# Redesigning a minibinder for a Lactiplantibacillus alpha/beta hydrolase-fold protein

Target sequence: MTHELPTRMRYIFPLSARPEDNYLLGNSMGGYGALRYAFTYPQRFAAVAALSPVTDLKRFHVEQSAIMPDLELAFSPAQMQGTPADLSYLVQQPTNWGTLRVLMATGDQDMLRSMDEAFKPELAAVFKDQFEWQLQPGHHDWRLWNHQLPFAMHWLIKGGWRNV

Starting binder: MTLSEFLKHAEKKLEKLGFKIDITKLGPNLYSLAFQINDKNILVYTFDEDEEDAVEILDEFVEKIS

Folding the sequences together gives this model.
Amino acid sequence: MTHELPTRMRYIFPLSARPEDNYLLGNSMGGYGALRYAFTYPQRFAAVAALSPVTDLKRFHVEQSAIMPDLELAFSPAQMQGTPADLSYLVQQPTNWGTLRVLMATGDQDMLRSMDEAFKPELAAVFKDQFEWQLQPGHHDWRLWNHQLPFAMHWLIKGGWRNV
Amino acid sequence: MTLSEFLKHAEKKLEKLGFKIDITKLGPNLYSLAFQINDKNILVYTFDEDEEDAVEILDEFVEKIS
């Protein structure tokens, strides 16, 4: 798990381009990363799509540490709670969210479903009609995410992308 | 192959097709990929608990955008 925000926007934002040209996508822990960047820099991105994201680091650590014994080596949730690493903290700030759109999509048999459903009302309250939640049949795996990917890309980039 | 090995090969493939790409390892099994496609910038954060499946899906993703 990364513990630092990039100091150079050019790596994760290739140019300081218009926000309507910039998008975020991520799955699982990568979904956490995508949401964190979108909520930290809401004026830089048009939309973020999070597939089965980790949305509560403390809960994820408690619920998954018995299955993933390496989890404590990746991050410390106690040191991140109530900081900009904590997604609930970020969306509770008096931030100008602008036109940022947020998709959260989770499998109905995903072990993260309950934490994502707990985060859903926080996102709905903040983003309102700019927030979309989807629950689809599936587990926490690439079979689901591969199925979702064409929809997520189309949802992110209104009008679709084009082959070059 | 490992996810790390695949990402290096995907970077070379996409650069040959004229896409701008940047791949950064952020931690165990966690990667950041940045793409620029037709003036759209897409930053993808991917986590893989099963590297074989992730490679297959990222390869399909690369094919869809190429």

All structures here are computer models, and every binding outcome is predicted from them rather than measured.

## 1. D22F

Binder Asp22, on strand 1, has no lasting target contact. What happens to binding with D22F?

Very little, by prediction, so the starting design remains the current lead. Phe22 meets target Pro14, but the binder shifts, and its Lys40 loses a salt bridge to target Asp21. Gains and losses may cancel.

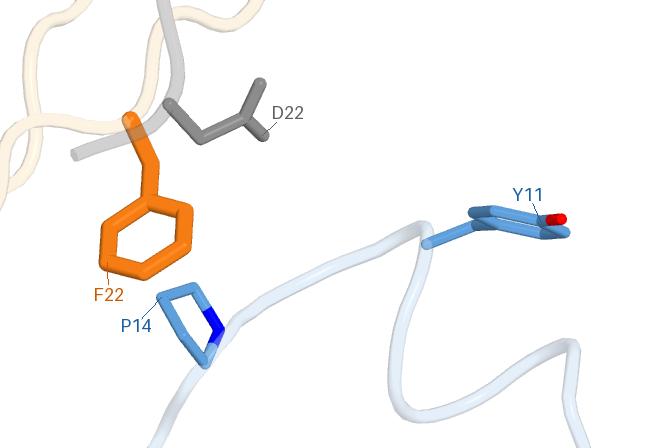
D22F near target Tyr11 and Pro14, with the old side chain gray, the new one orange and target residues blue. Only one of the repeated predictions is pictured each time, with dashes for its possible hydrogen bonds; only those that persist from model to model count as bonds in the text.

## 2. E49D

The binder's loop residue Glu49 also lacks a steady partner. What would you expect from E49D?

Expect roughly unchanged binding; the lead stays. Asp49 hydrogen-bonds to target Trp142, but the binder moves and loses polar contacts with target Asp21 and Asn22, plausibly offsetting the gain.

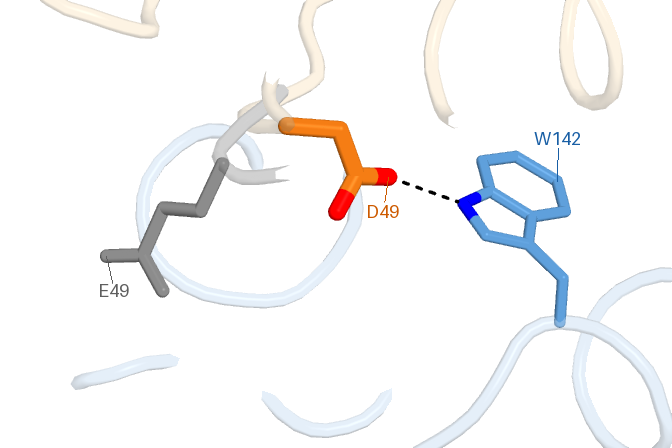
E49D and target Trp142, with the old binder overlaid on the new pose.

## 3. Y45N/I57E

On binder strand 3, Tyr45 pairs its backbone with target Leu25 and Asn27 and nestles against Leu24, Gly30, Gly33, Ala34 and Tyr37. Ile57, on binder helix 2, touches target Trp142 and Asn146. Is it true that Y45N/I57E binds about as well as the current lead?

No, it is predicted to bind worse and is dropped. No reliable complex emerges. Both replacements put polar groups where larger or greasier ones fitted, so either could be responsible.

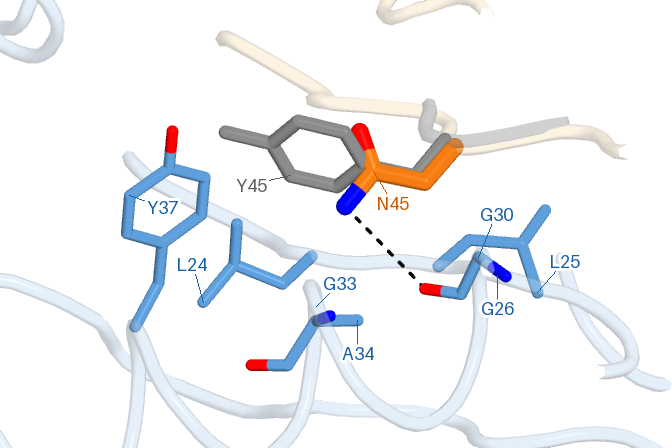
Y45N by target Leu24, Gly30, Gly33, Ala34 and Tyr37.

## 4. L43Y/I65Q

Binder Leu43, on strand 3, pairs with the backbone of target Tyr23 and Leu25 and touches Leu24. Ile65, on binder helix 2, grazes target Trp161. How does binding respond to L43Y/I65Q?

Predicted binding weakens, and the lead stays. The model cannot place this candidate with confidence. Tyrosine may crowd the strand pairing, though its effect cannot be separated from the glutamine's.

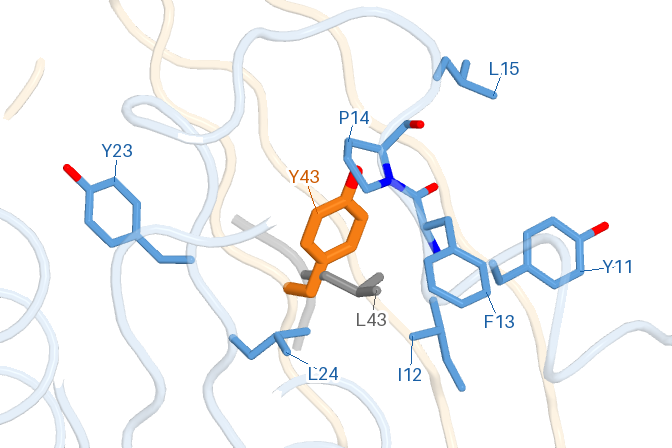
L43Y by target Phe13, Leu15, Tyr23 and Leu24.

## 5. Y45T

Binder Tyr45 lies against the target helix bearing Gly30 and Gly33. What should we expect from Y45T alone?

Expect weaker binding, again without a dependable pose, so the tyrosine stays. Glycines leave room on a helix surface, and threonine is probably too short to reach into it.

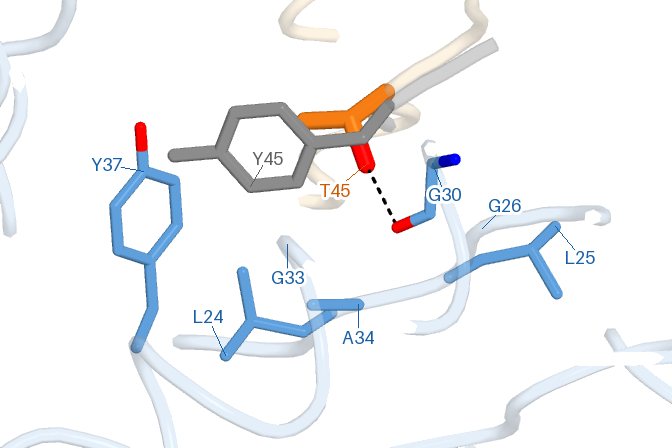
Y45T by target Leu24, Gly30, Gly33, Ala34 and Tyr37.

## 6. D48L

Binder Asp48, in the loop after strand 3, only brushes target Trp142. True or false: D48L leaves binding about the same?

False; predicted binding improves, and this becomes the current lead. Leu48 rests against Trp142, whose broad ring likely suits a hydrocarbon better than a carboxylate. Binder Ile37 also picks up target Trp161.

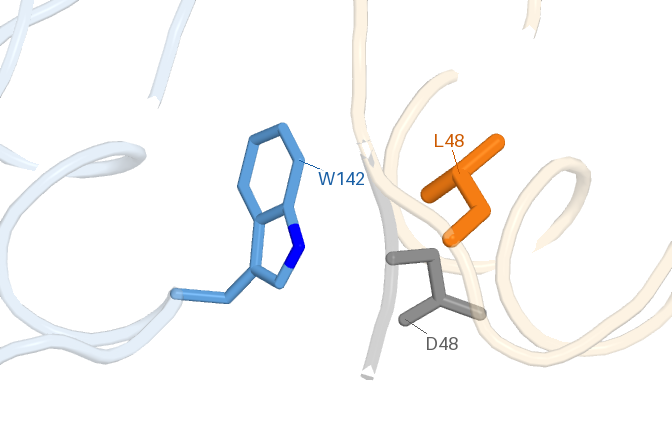
D48L beside target Trp142.

## 7. K64D

Lys64, on binder helix 2, touches target Pro150 and hydrogen-bonds to the backbone of Asn146. What does K64D do to binding?

It weakens in the model, so the lysine stays. Asp64 still touches Pro150 but loses the hydrogen bond. A short, negative side chain probably offers little to this largely nonpolar target helix.

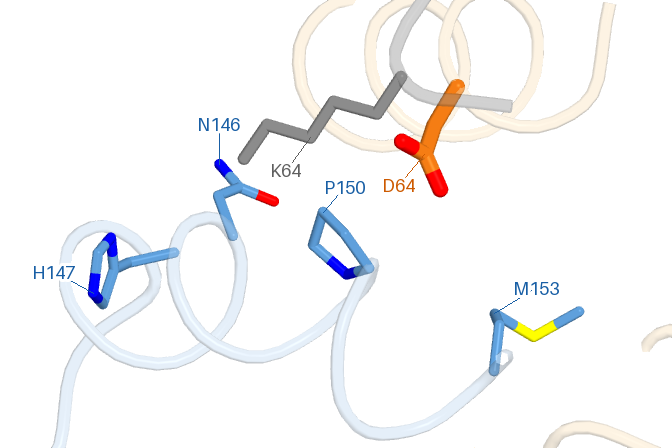
K64D near target Asn146, Pro150 and Met153.

## 8. G27S/A34F/D39K

Binder Gly27, on strand 1, has no stable contact. Its Ala34, on strand 2, touches target Phe13, and its loop residue Asp39 skims target Asp21. What would you expect from G27S/A34F/D39K?

Expect stronger binding; all three enter the current lead. Phe34 spreads across target Met9, Phe13 and Leu15, while Ser27 and Lys39 gain no contacts. Covering that hydrophobic patch is a plausible explanation, but Lys39 could also help by removing a negative charge near Asp21.

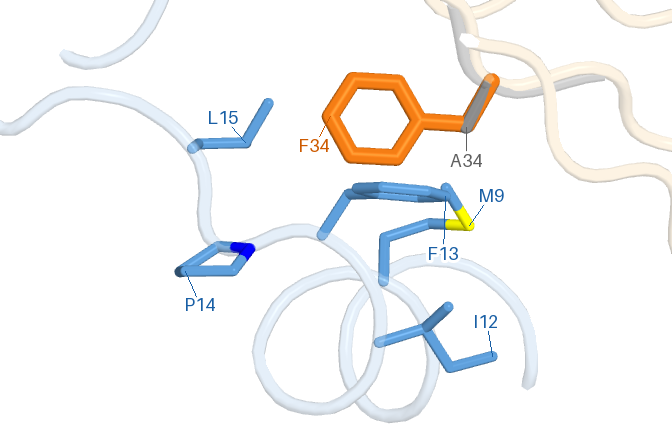
A34F among target Met9, Phe13 and Leu15.

## 9. D22E/L43I/Y45R

Binder Asp22 now touches target Phe13. Leu43 meets target Met9, Leu24 and Tyr37, and Tyr45 covers target Gly30, Gly33, Ala34 and Tyr37. Does D22E/L43I/Y45R roughly match the current lead?

Yes, predicted binding is similar, and the lead stays. Glu22 loses contact, Ile43 touches target Leu24 and Phe45, and Arg45 reaches Gly30. Both strand 3 residues keep their backbone pairing. Arginine's long stem may partly substitute for tyrosine where asparagine and threonine fall short.

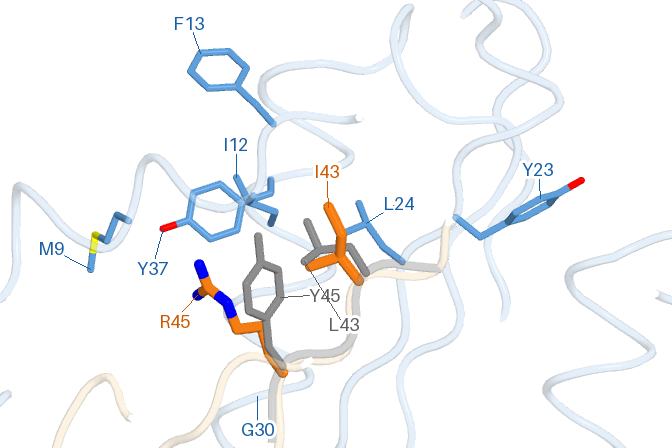
Y45R and L43I near target Tyr23, Leu24, Gly30 and Tyr37.

## 10. I65V

Binder Ile65 now touches target Met153 and Trp161, and makes backbone hydrogen bonds to Trp161 and Arg162. What happens with I65V?

Modelled binding gets weaker, so the lead stays. Val65 keeps touching Trp161 but loses Met153 and the hydrogen bonds. In this pose, the extra carbon of isoleucine may be needed to bridge the gap.

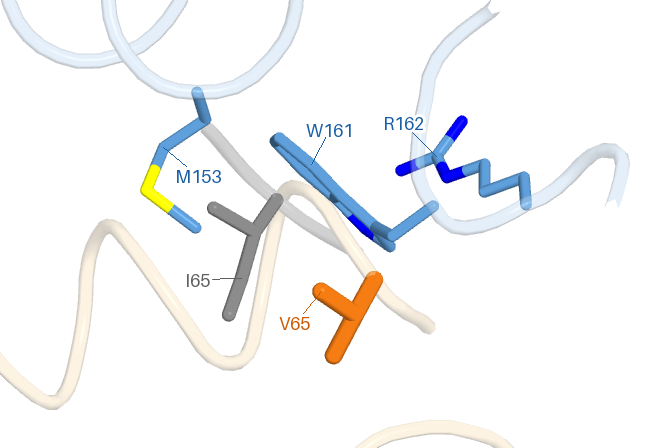
I65V near target Met153, Trp161 and Arg162.

## 11. F34Q/N38Y/E60L

Binder Phe34 covers target Met9, Phe13 and Leu15. Its loop residue Asn38 hydrogen-bonds to the backbone of target Trp161, and Glu60, on helix 2, grazes target Asn146. What should F34Q/N38Y/E60L do?

Expect weaker binding; none is kept. Gln34 bonds to the backbone of target Ile12 and Phe13 but leaves Met9 and Leu15. Tyr38 touches Trp161 without the hydrogen bond, and Leu60 meets Asn146 and Leu149. The new contacts apparently fail to repay those lost.

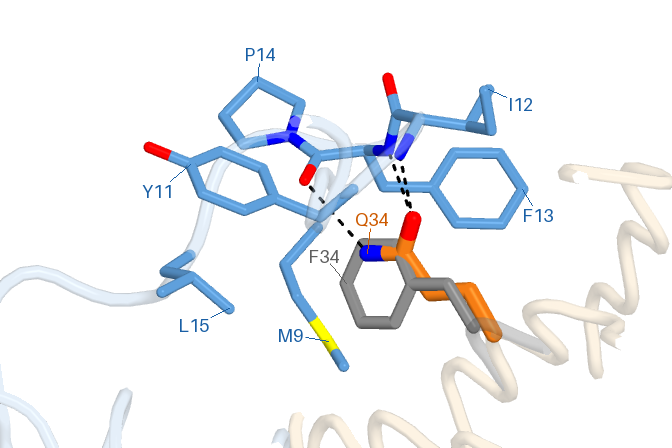
F34Q by target Met9, Ile12, Phe13 and Leu15.

## 12. P28E/I42L/K64L

The binder's loop residue Pro28 has no steady partner, Ile42 on strand 3 touches target Ile157, and Lys64 contacts target Asn146 and Pro150. True or false: P28E/I42L/K64L binds about like the current lead?

False; it is predicted to bind better and takes the lead. The binder shifts, bringing Leu42 to target Tyr23 and Leu64 against Met153, His154 and Ile157, with a backbone hydrogen bond to Lys158. Glu28 stays free. Leucine's fit to that helix face may drive the gain, though no candidate isolates it.

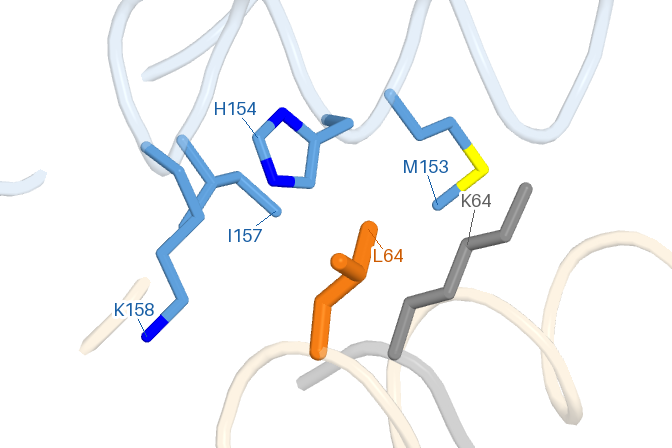
K64L by target Met153, His154, Ile157 and Lys158, with the old binder overlaid on the new pose.

## 13. L43A/L64Y

Binder Leu43 sits among target Phe13, Leu24 and Tyr37, and Leu64 against target Met153, His154 and Ile157. What happens with L43A/L64Y?

Predicted binding falls sharply, and both leucines stay. Ala43 keeps its backbone pairing and Phe13 but loses Leu24 and Tyr37. In a shifted pose, Tyr64 meets Pro150, Met153 and Trp161. A hollow at one site and excess bulk at the other could both contribute.

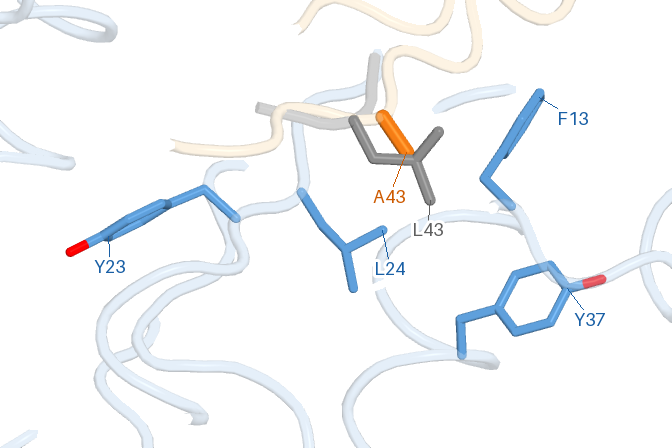
L43A by target Phe13, Tyr23, Leu24 and Tyr37.

## 14. L30Q/I57V

Leu30, on binder strand 2, just reaches target Gly30, while binder Ile57 touches target Leu149 and Met153. What would you expect from L30Q/I57V?

Expect little change; the lead stays. Gln30 makes only glancing contacts, and Val57 meets target Trp142 as the pose shifts. Binder Ile37 gains target Trp161 and Val164, perhaps balancing the losses along helix 2.

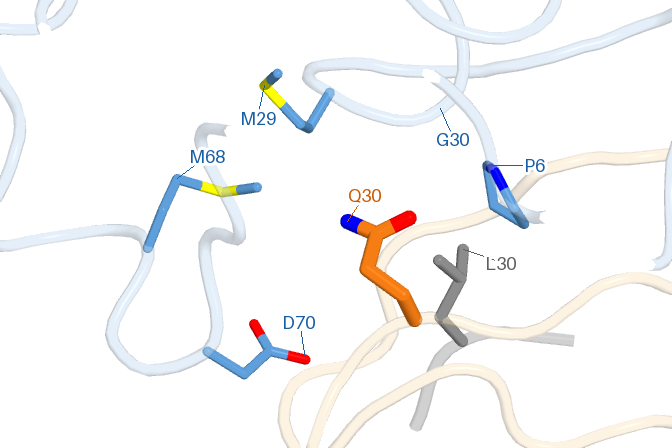
L30Q near target Met29, Gly30 and Met68.

## 15. L26K/F34L/F61Y

Leu26, on binder strand 1, brushes target Thr2 and Met9. Binder Phe34 touches target Phe13 and Pro14, and Phe61, on helix 2, meets target Met153 and Ile157. Is L26K/F34L/F61Y about equal to the current lead?

Probably not; the prediction leans weaker, so the lead stays. The pose moves, leaving Lys26 without a partner, Leu34 at target Leu15, and Tyr61 at Leu25 and Leu149. Losing aromatic contact with Phe13 may matter, but the cause is unresolved.

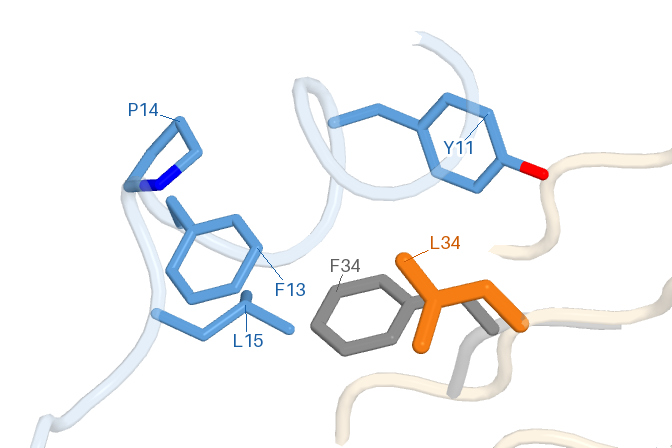
F34L near target Phe13, Pro14 and Leu15.

## 16. F47H/I65V

Phe47, on binder strand 3, touches target Met29, and binder Ile65 now leans on target Ile157. What happens with F47H/I65V?

Predicted binding improves, and both are kept. His47 gives up Met29 and makes a backbone hydrogen bond to target Trp142, while Val65 retains Ile157. I65V alone was unfavorable earlier, so either histidine supplies the gain or the changed pose now accommodates valine.

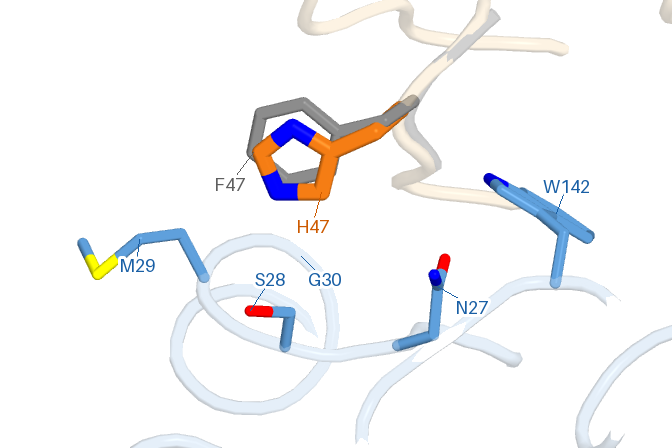
F47H near target Asn27, Met29 and Trp142.

## What this target wants

The best design carries G27S/P28E/A34F/D39K/I42L/F47H/D48L/K64L/I65V. It is predicted to bind far better than the start, with a confidently modelled interface.

Final binder: MTLSEFLKHAEKKLEKLGFKIDITKLSENLYSLFFQINKKNLLVYTHLEDEEDAVEILDEFVELVS

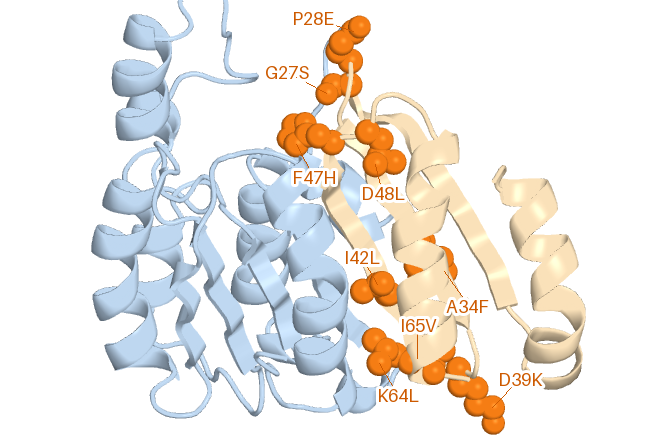
The final complex, with the target pale blue, the binder pale orange and changed side chains as orange spheres.

The predictions favor a binder that extends the target's sheet. Binder Asn41, Leu43 and Tyr45 pair with the backbone of target Asp21, Tyr23, Leu25 and Asn27, flanked by Lys40's salt bridge to Asp21 and Thr46's hydrogen bond to Asn27. Position 43 seems to need a medium aliphatic side chain, and position 45 a large or long one that reaches target Gly30.

Around that strand, the models favor phenylalanine at binder position 34 against target Phe13, and hydrophobic Ile57, Phe61, Leu64 and Val65 along target Leu149, Met153 and Ile157. Near target Trp142, they prefer leucine to aspartate at binder position 48, although that contact is not evident in the final model.

They disfavor short polar residues at binder position 45 and aspartate at 64. Alanine or tyrosine at 43, glutamine at 34 and tyrosine at 64 also look risky, though each appears only alongside other replacements.